# Side-chain swaps in a nanobody against a ThsB TIR-like protein

The target was Thoeris protein ThsB TIR-like domain-containing protein.

Target sequence: MYYRDQVYVCFDADEDMDYYRTMKMWVGNKNINFDFNNAHDLNTLRDGSSEETIKRKLRERMNNAGLLVVLVGEKTRNLYKYVRWEIEIALKDGIPIVVANLNGKRSFDDHRCPAILDNELALHVSFNSKVMQKAFDEWPREHYKFKAQGTSGDRFFVDQVYEQLGLNKTQAQLEAERLNSLRDYLARKGQPFRF

Starting nanobody, numbered sequentially along the chain: ELQLVESGGGLVQAGGSLTVSCAASGFTSGTYVMHWSRQAPGKERELVATILVNGRTYYADTVKGRFTISRDNAKNTLYLQMNSLKPEDTAMYYCARQGSRKSSKVYWGQGTQVTVSG

Predicted complex (target, then binder):
């Protein structure tokens, strides 16, 4: 059964709109097992409104959201307005967070992920309908368990979870990981997550 | 000084109802995520229910539909209404305040015993 609480999708509308449209296309495709209750798909807040007014309207839109999904693209770390404010609201209100890496990275991307999420509890996955559906269906309940135990920091599915979903890495992905493995090993902050 | 004091526990027959309370002092409970957890003898502590700052609630599958978490901000008090109680609900019930942003420390009360007979 698909996760049915409202999902608020948070992304860079200038750079990453096509990925949001891809998610909506997945919902409409009967051959793709992907569905979510989209809390709001409006990106029409006026730039001329005061910061206070915009934050209030974002809080109103997110008030019933059970999950925030952050699409992390090339420029997302540098955003200082709407995306950052949506993440702030979710962190303050205790809303579970899933990060979908648009470059396909399966874990925390310290180059692209907004700094406000450093050391915060969130599940990081690749942008893919199968693993994102698993994340939507499973992460919210685990988030509450982790938070009740005082646990923080990034989480990610191990590669075996992806393999079980039929998501094998390409040879290019394997070669890139081999070349970066020692650097990433020394810099990695997150912990593996298995359900 | 930050304190969480649970009360209202006791002995109740299976199928019965009970409300436990958690009086908070030293902070405004309505601005924090608050939890109820429980620990039965010989078992690990488990999450029972959560109430978010925006008022949304979460329940463990074992209590969903039977238990209701709520709070009264005027009294700075958290509640757990427990209906259709079963012997397996017997546990020490703890109130907890979730940590703030960038501080994961959870603050716990001393607990109140709920015992379900029959």
């Amino acid at each position: 059964m698909y996760y049915r609480d409202q999902v608020y999708v948070c992304f860079d509308a200038d750079e990453d709109m096509d990925y949001y449209r891809t998610m909506k296309m997945w919902v409409g495709n009967k051959n793709i097992n992907f569905d979510f209750n989209n809390a709001h798909d409006l990106n029409t807040l006026r730039d001329g409104s005061s910061e206070e007014t915009i934050k209030r309207k974002l809080r109103e839109r997110m008030n019933n959201a059970g999950l925030l999904v952050v699409l992390v693209g090339e420029k997302t770390r540098n955003l200082y307005k709407y995306v950052r404010w949506e993440i702030e609201i979710a962190l303050k209100d205790g809303i579970p967070i899933v990060v979908a890496n648009l470059n396909g990275k399966r874990s925390f991307d310290d180059h692209r992920c907004p700094a406000i999420l450093d050391n915060e509890l969130a599940l990081h996955v690749s942008f893919n309908s199968k693993v994102m559906q698993k994340a939507f269906d499973e992460w919210p309940r685990e988030h509450y368990k982790f938070k009740a135990q005082g646990t923080s920091g990034d989480r990610f599915f191990v590669d075996q979870v992806y393999e079980q979903l039929g998501l094998n890495k390409t040879q290019a992905q394997l070669e890139a990981e081999r070349l970066n493995s020692l650097r990433d090993y020394l810099a990695r902050k997150g912990q593996p997550f298995r359900f | 000084e930050l304190q969480l004091v649970e009360s209202g526990g006791g002995l109740v027959q299976a199928g019965g109802s009970l409300t436990v309370s958690c009086a908070a002092s030293g902070f405004t409970s309505g601005t924090y995520v608050m939890h109820w957890s429980r620990q039965a003898p010989g078992k690990e502590r488990e999450l029972v229910a959560t109430i978010l700052v925006n008022g949304r609630t979460y329940y463990a599958d074992t209590v969903k539909g039977r238990f209701t978490i709520s709070r009264d901000n005027a009294k700075n008090t958290l509640y757990l209404q427990m209906n259709s109680l079963k012997p397996e609900d017997t546990a020490m019930y703890y109130c907890a305040r979730q940590g703030s942003r960038k501080s994961s420390k959870v603050y716990w009360g001393q607990g109140t015993q709920v015992t379900v007979s029959g």

All structures and binding effects described here were computed rather than measured.

## S104→N

Against the starting design, S104→N in CDR3 was predicted to make a better binder. The serine had rested against target G150 and hydrogen-bonded to its backbone. Asparagine kept the packing without the bond, so the contacts did not explain the gain. This variant became the parent, the best design so far and the basis for further swaps.

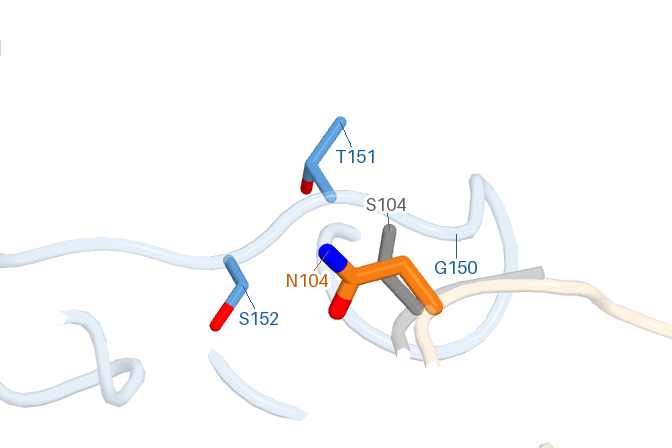
S104→N beside target G150, T151 and S152, with the old side chain gray, the new one orange and target residues blue. Only one of the repeated predictions is pictured each time, with dashes for its possible hydrogen bonds; the discussion ignores those that don't recur across predictions.

## L52→F

Between L52→F in CDR2 and the parent, the predicted advantage went heavily to the parent. Leucine had lain against target G94 and Y144, whereas the phenylalanine variant could not be placed reliably on the target. A rigid ring may have been too awkward for that space.

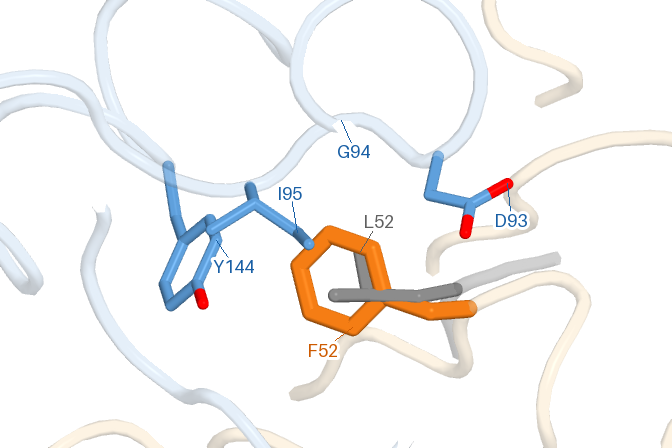
L52→F among target D93, G94, I95 and Y144.

## L52→R

The L52→R swap seemed to help in the model. Arginine kept the contact with target Y144, formed a salt bridge with D93 and hydrogen-bonded to the A65 backbone. Binder V53 and N54 also gained hydrogen bonds to D93, although binder R56 let go of target A65 and G66.

A flexible chain with a charged tip probably suited a site offering both an aromatic ring and a carboxylate. This variant became the parent.

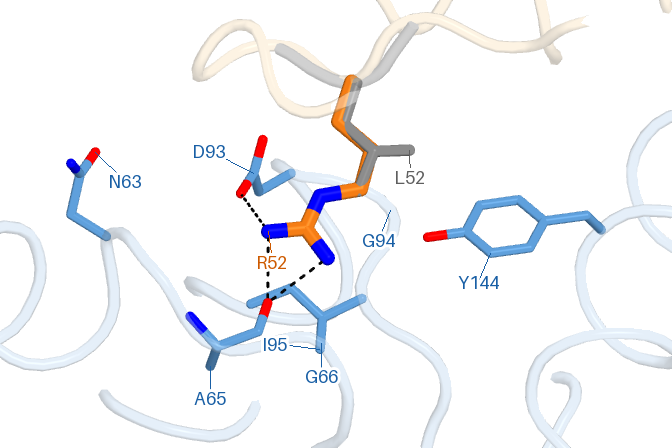
L52→R with target N63, A65, D93 and Y144 among its neighbors.

## R52→V

Relative to the parent, R52→V weakened the predicted association. Valine still touched target Y144 but could offer neither the salt bridge to D93 nor the bond to A65. The hydrogen bonds from binder V53 and N54 to D93 went too, suggesting that arginine had helped seat the loop. New packing elsewhere did not compensate.

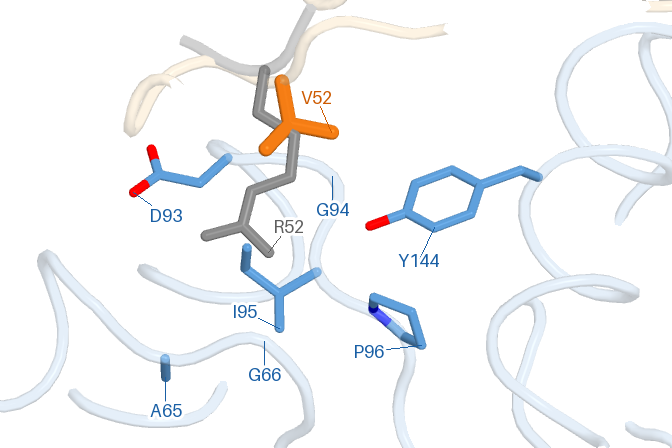
R52→V near target A65, D93, P96 and Y144.

## R56→I

In this binder, R56→I in CDR2 reduced predicted binding. Arginine had paired with target D5 and hydrogen-bonded to the backbone of N64, while isoleucine merely leaned on N64. Those polar losses apparently outweighed a new hydrogen bond from binder R52 to target Y144.

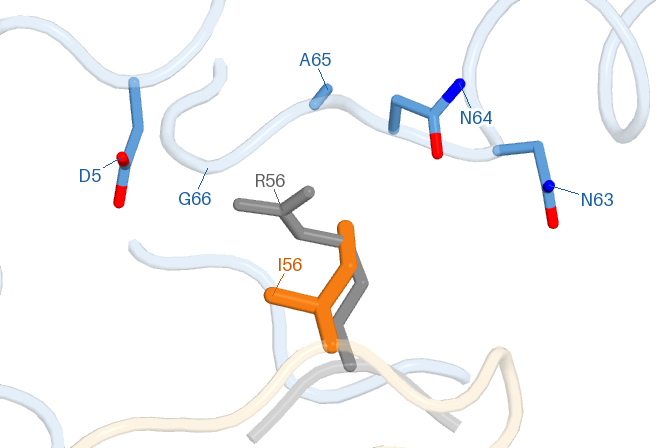
R56→I beside target D5 and the stretch from N63 to G66.

## T50→I

Against the parent, T50→I in CDR2 was predicted to leave a far poorer binder. Both side chains touched target Y144, and binder R101 even gained a contact with target I116, so the contacts gave no clear reason. The extra bulk or the missing hydroxyl may have mattered.

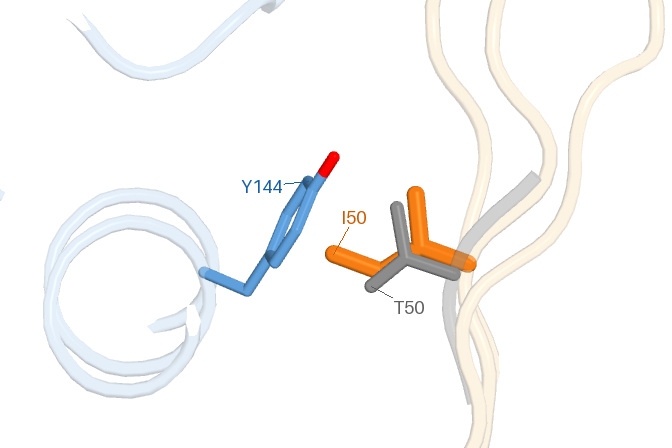
T50→I next to target Y144.

## Y58→E

Comparing Y58→E in CDR2 with the parent, the prediction favored the parent by a wide margin. Tyrosine had packed against R141 and Y144 on a target helix, and with glutamate no dependable binding arrangement emerged. An acid near R141 was apparently no substitute for a broad aromatic surface.

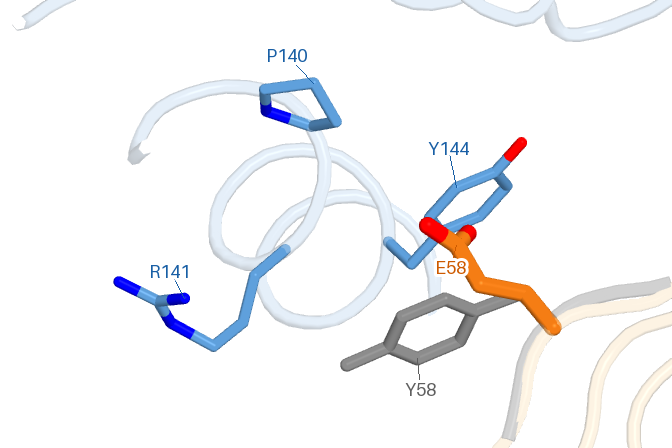
Y58→E laid onto the parent's pose, with target P140, R141 and Y144.

## N104→I

The N104→I swap appeared to hurt modelled binding. In this parent the asparagine lay against target S152, whereas isoleucine found no lasting contact. A branched hydrocarbon was plausibly a poor match for this polar target loop, and a salt bridge gained between binder R101 and target E120 did not rescue it.

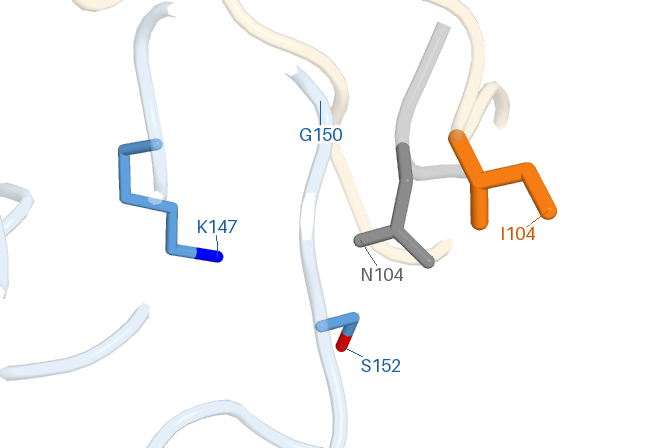
N104→I near target K147, G150 and S152.

## T31→I

Relative to the parent, T31→I in CDR1 weakened the computed association. The threonine's backbone had hydrogen-bonded to target K92, but isoleucine made no consistent contact. Because the lost bond came from the main chain, the swap may have shifted the loop. Binder H35 and Q98 gained contacts with target K147, and binder R101 with target E120, without making up the difference.

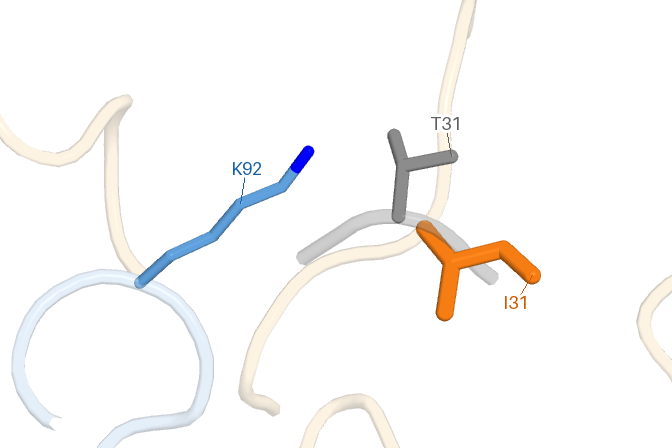
T31→I beside target K92.

## R56→Q

In this nanobody, R56→Q lowered predicted binding. Glutamine could still hydrogen-bond to target N64, but lost the packing there and the salt bridge to D5. With both a hydrophobic and a neutral polar replacement falling short, arginine's charge or reach seemed the likely asset.

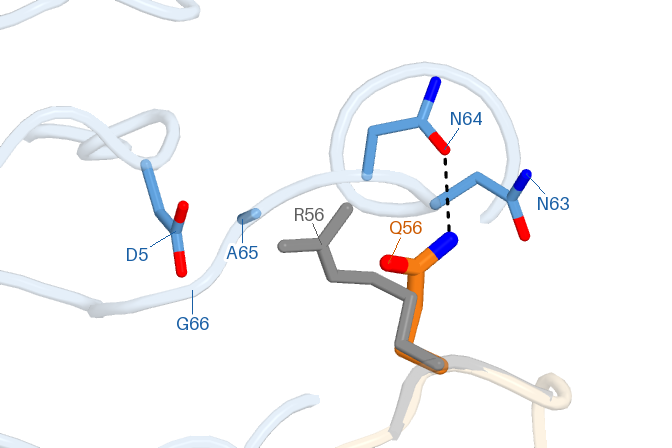
R56→Q with target D5, N63, N64, A65 and G66.

## Q98→Y

Set against the parent, Q98→Y in CDR3 was predicted to give a much poorer binder. Tyrosine rested on target K147 just as glutamine had, so the contacts left the large drop unexplained. The ring may have been hard to accommodate against the target helix.

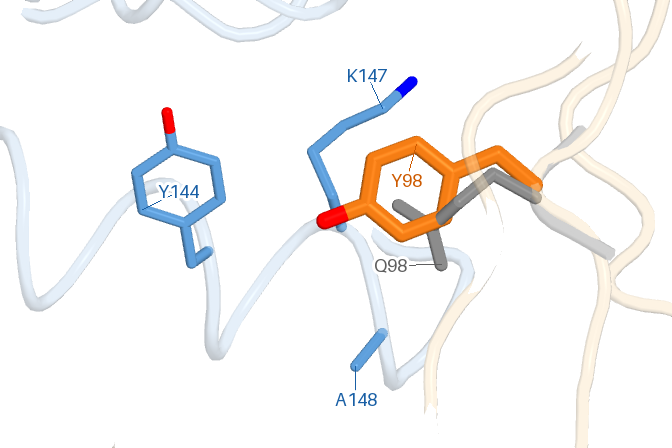
Q98→Y near target Y144, K147 and A148.

## Q98→E

With Q98→E versus the parent, the computed advantage stayed with the parent. Glutamate kept the packing against target K147 but formed no salt bridge with it, while binder R101 gained one with target E120. Since glutamate is about the size of glutamine, the cost may have come from an unpaired charge.

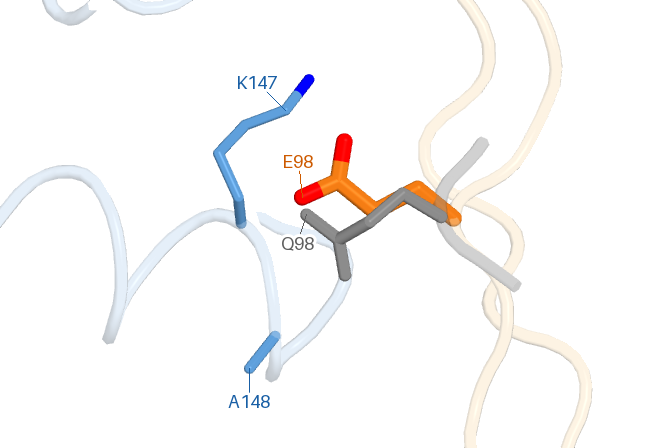
Q98→E beside target K147 and A148.

## N54→S

The N54→S swap in CDR2 seemed to improve predicted binding. Serine preserved both the backbone and side-chain hydrogen bonds to target D93, and packed against N63 where asparagine had bonded to its backbone. Binder R52 now bonded to that backbone and to target Y144, and binder Q98 gained a bond to the backbone of target K147.

The smaller residue may have given R52 room to settle. This variant became the parent.

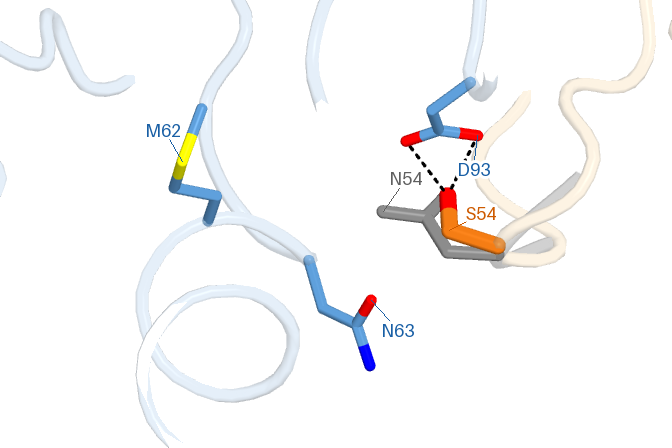
N54→S among target M62, N63 and D93.

## R52→S

Relative to the new parent, R52→S greatly weakened the modelled association. Arginine had spanned the target from the N63 and A65 backbones to D93, G94, I95 and Y144. Serine reached only D93, with a hydrogen bond replacing the salt bridge, and binder V53 and S54 lost packing as well. It was presumably too short to tie these parts of the site together.

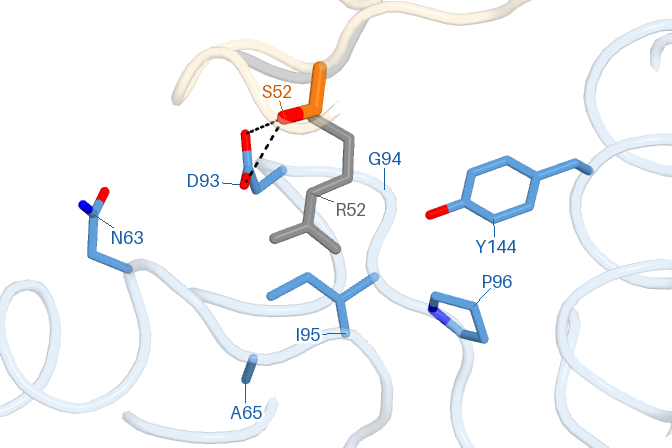
R52→S with target N63, A65, D93 to P96, and Y144.

## N104→D

In this binder, N104→D left predicted binding about the same. Both asparagine and aspartate only grazed target G150 and S152, which may be why the added charge mattered little. Binder Q98 lost its bond to the backbone of target K147 at no evident cost, and the parent was kept.

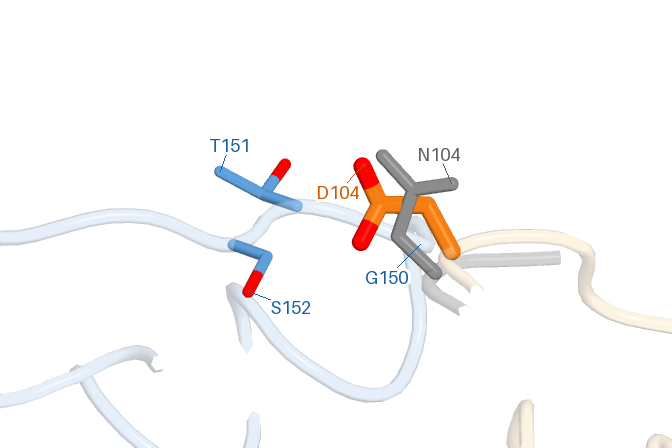
N104→D beside target G150, T151 and S152.

## Y58→R

Against the parent, Y58→R was predicted to produce a far poorer binder. The swap removed the ring that had lain on target R141 and Y144, and the variant found no convincing position on the target. Opposite charges had now both failed here, which pointed to the loss of tyrosine itself as the probable cause.

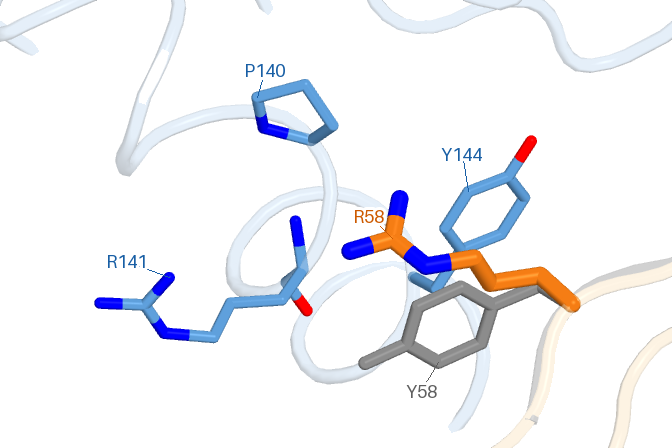
Y58→R laid onto the parent's pose, with target P140, R141 and Y144.

## N104→T

N104→T versus the parent was roughly a tie in predicted binding. Threonine, like asparagine, only brushed target G150 and S152, and the bond from binder Q98 to the target's K147 backbone again disappeared. This edge of the interface seemed to tolerate several polar residues, and asparagine stayed.

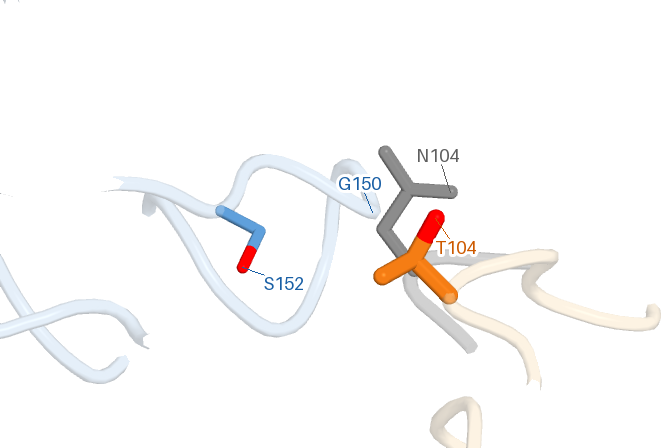
N104→T near target G150 and S152.

## The final design: L52→R/N54→S/S104→N

The best design carried these three swaps and was predicted to bind far better than the starting nanobody, with a confidently modelled interface.

Final sequence: ELQLVESGGGLVQAGGSLTVSCAASGFTSGTYVMHWSRQAPGKERELVATIRVSGRTYYADTVKGRFTISRDNAKNTLYLQMNSLKPEDTAMYYCARQGSRKSNKVYWGQGTQVTVSG

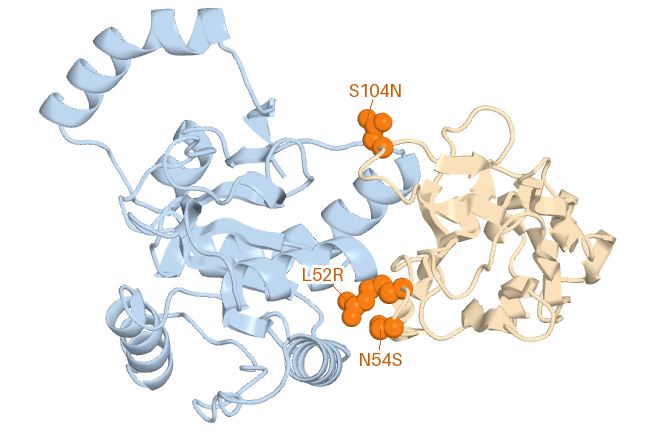
The final complex, with the target pale blue, the binder pale orange and the side chains from L52→R/N54→S/S104→N as orange spheres.

## What this target wants from a binder

The predictions favored an interface carried by CDR2 and centered on target D93 and Y144. At binder position 52 they preferred arginine, which could pair with D93, pack against Y144 and reach the backbone at N63 and A65. Leucine, phenylalanine, valine and serine all did less well. Alongside it, the V53 backbone and a small hydrogen-bonding serine at 54 also held target D93.

Along the target helix from R141 to A148, the predictions favored keeping the binder's aromatic Y58, small T50 and neutral Q98. Binder H35 and L47 also packed there but were never varied. Arginine was preferred at 56, although its salt bridge to target D5 did not persist in the final model, and threonine was preferred to isoleucine at 31. Position 104 accepted asparagine, aspartate or threonine about equally, with serine and isoleucine behind asparagine.

The predictions argued most strongly against phenylalanine or serine at 52, a charged replacement for Y58, and extra bulk at 50 or 98. They also gave no support to making the interface more hydrophobic, since every swap of a polar or charged residue for isoleucine lowered predicted binding.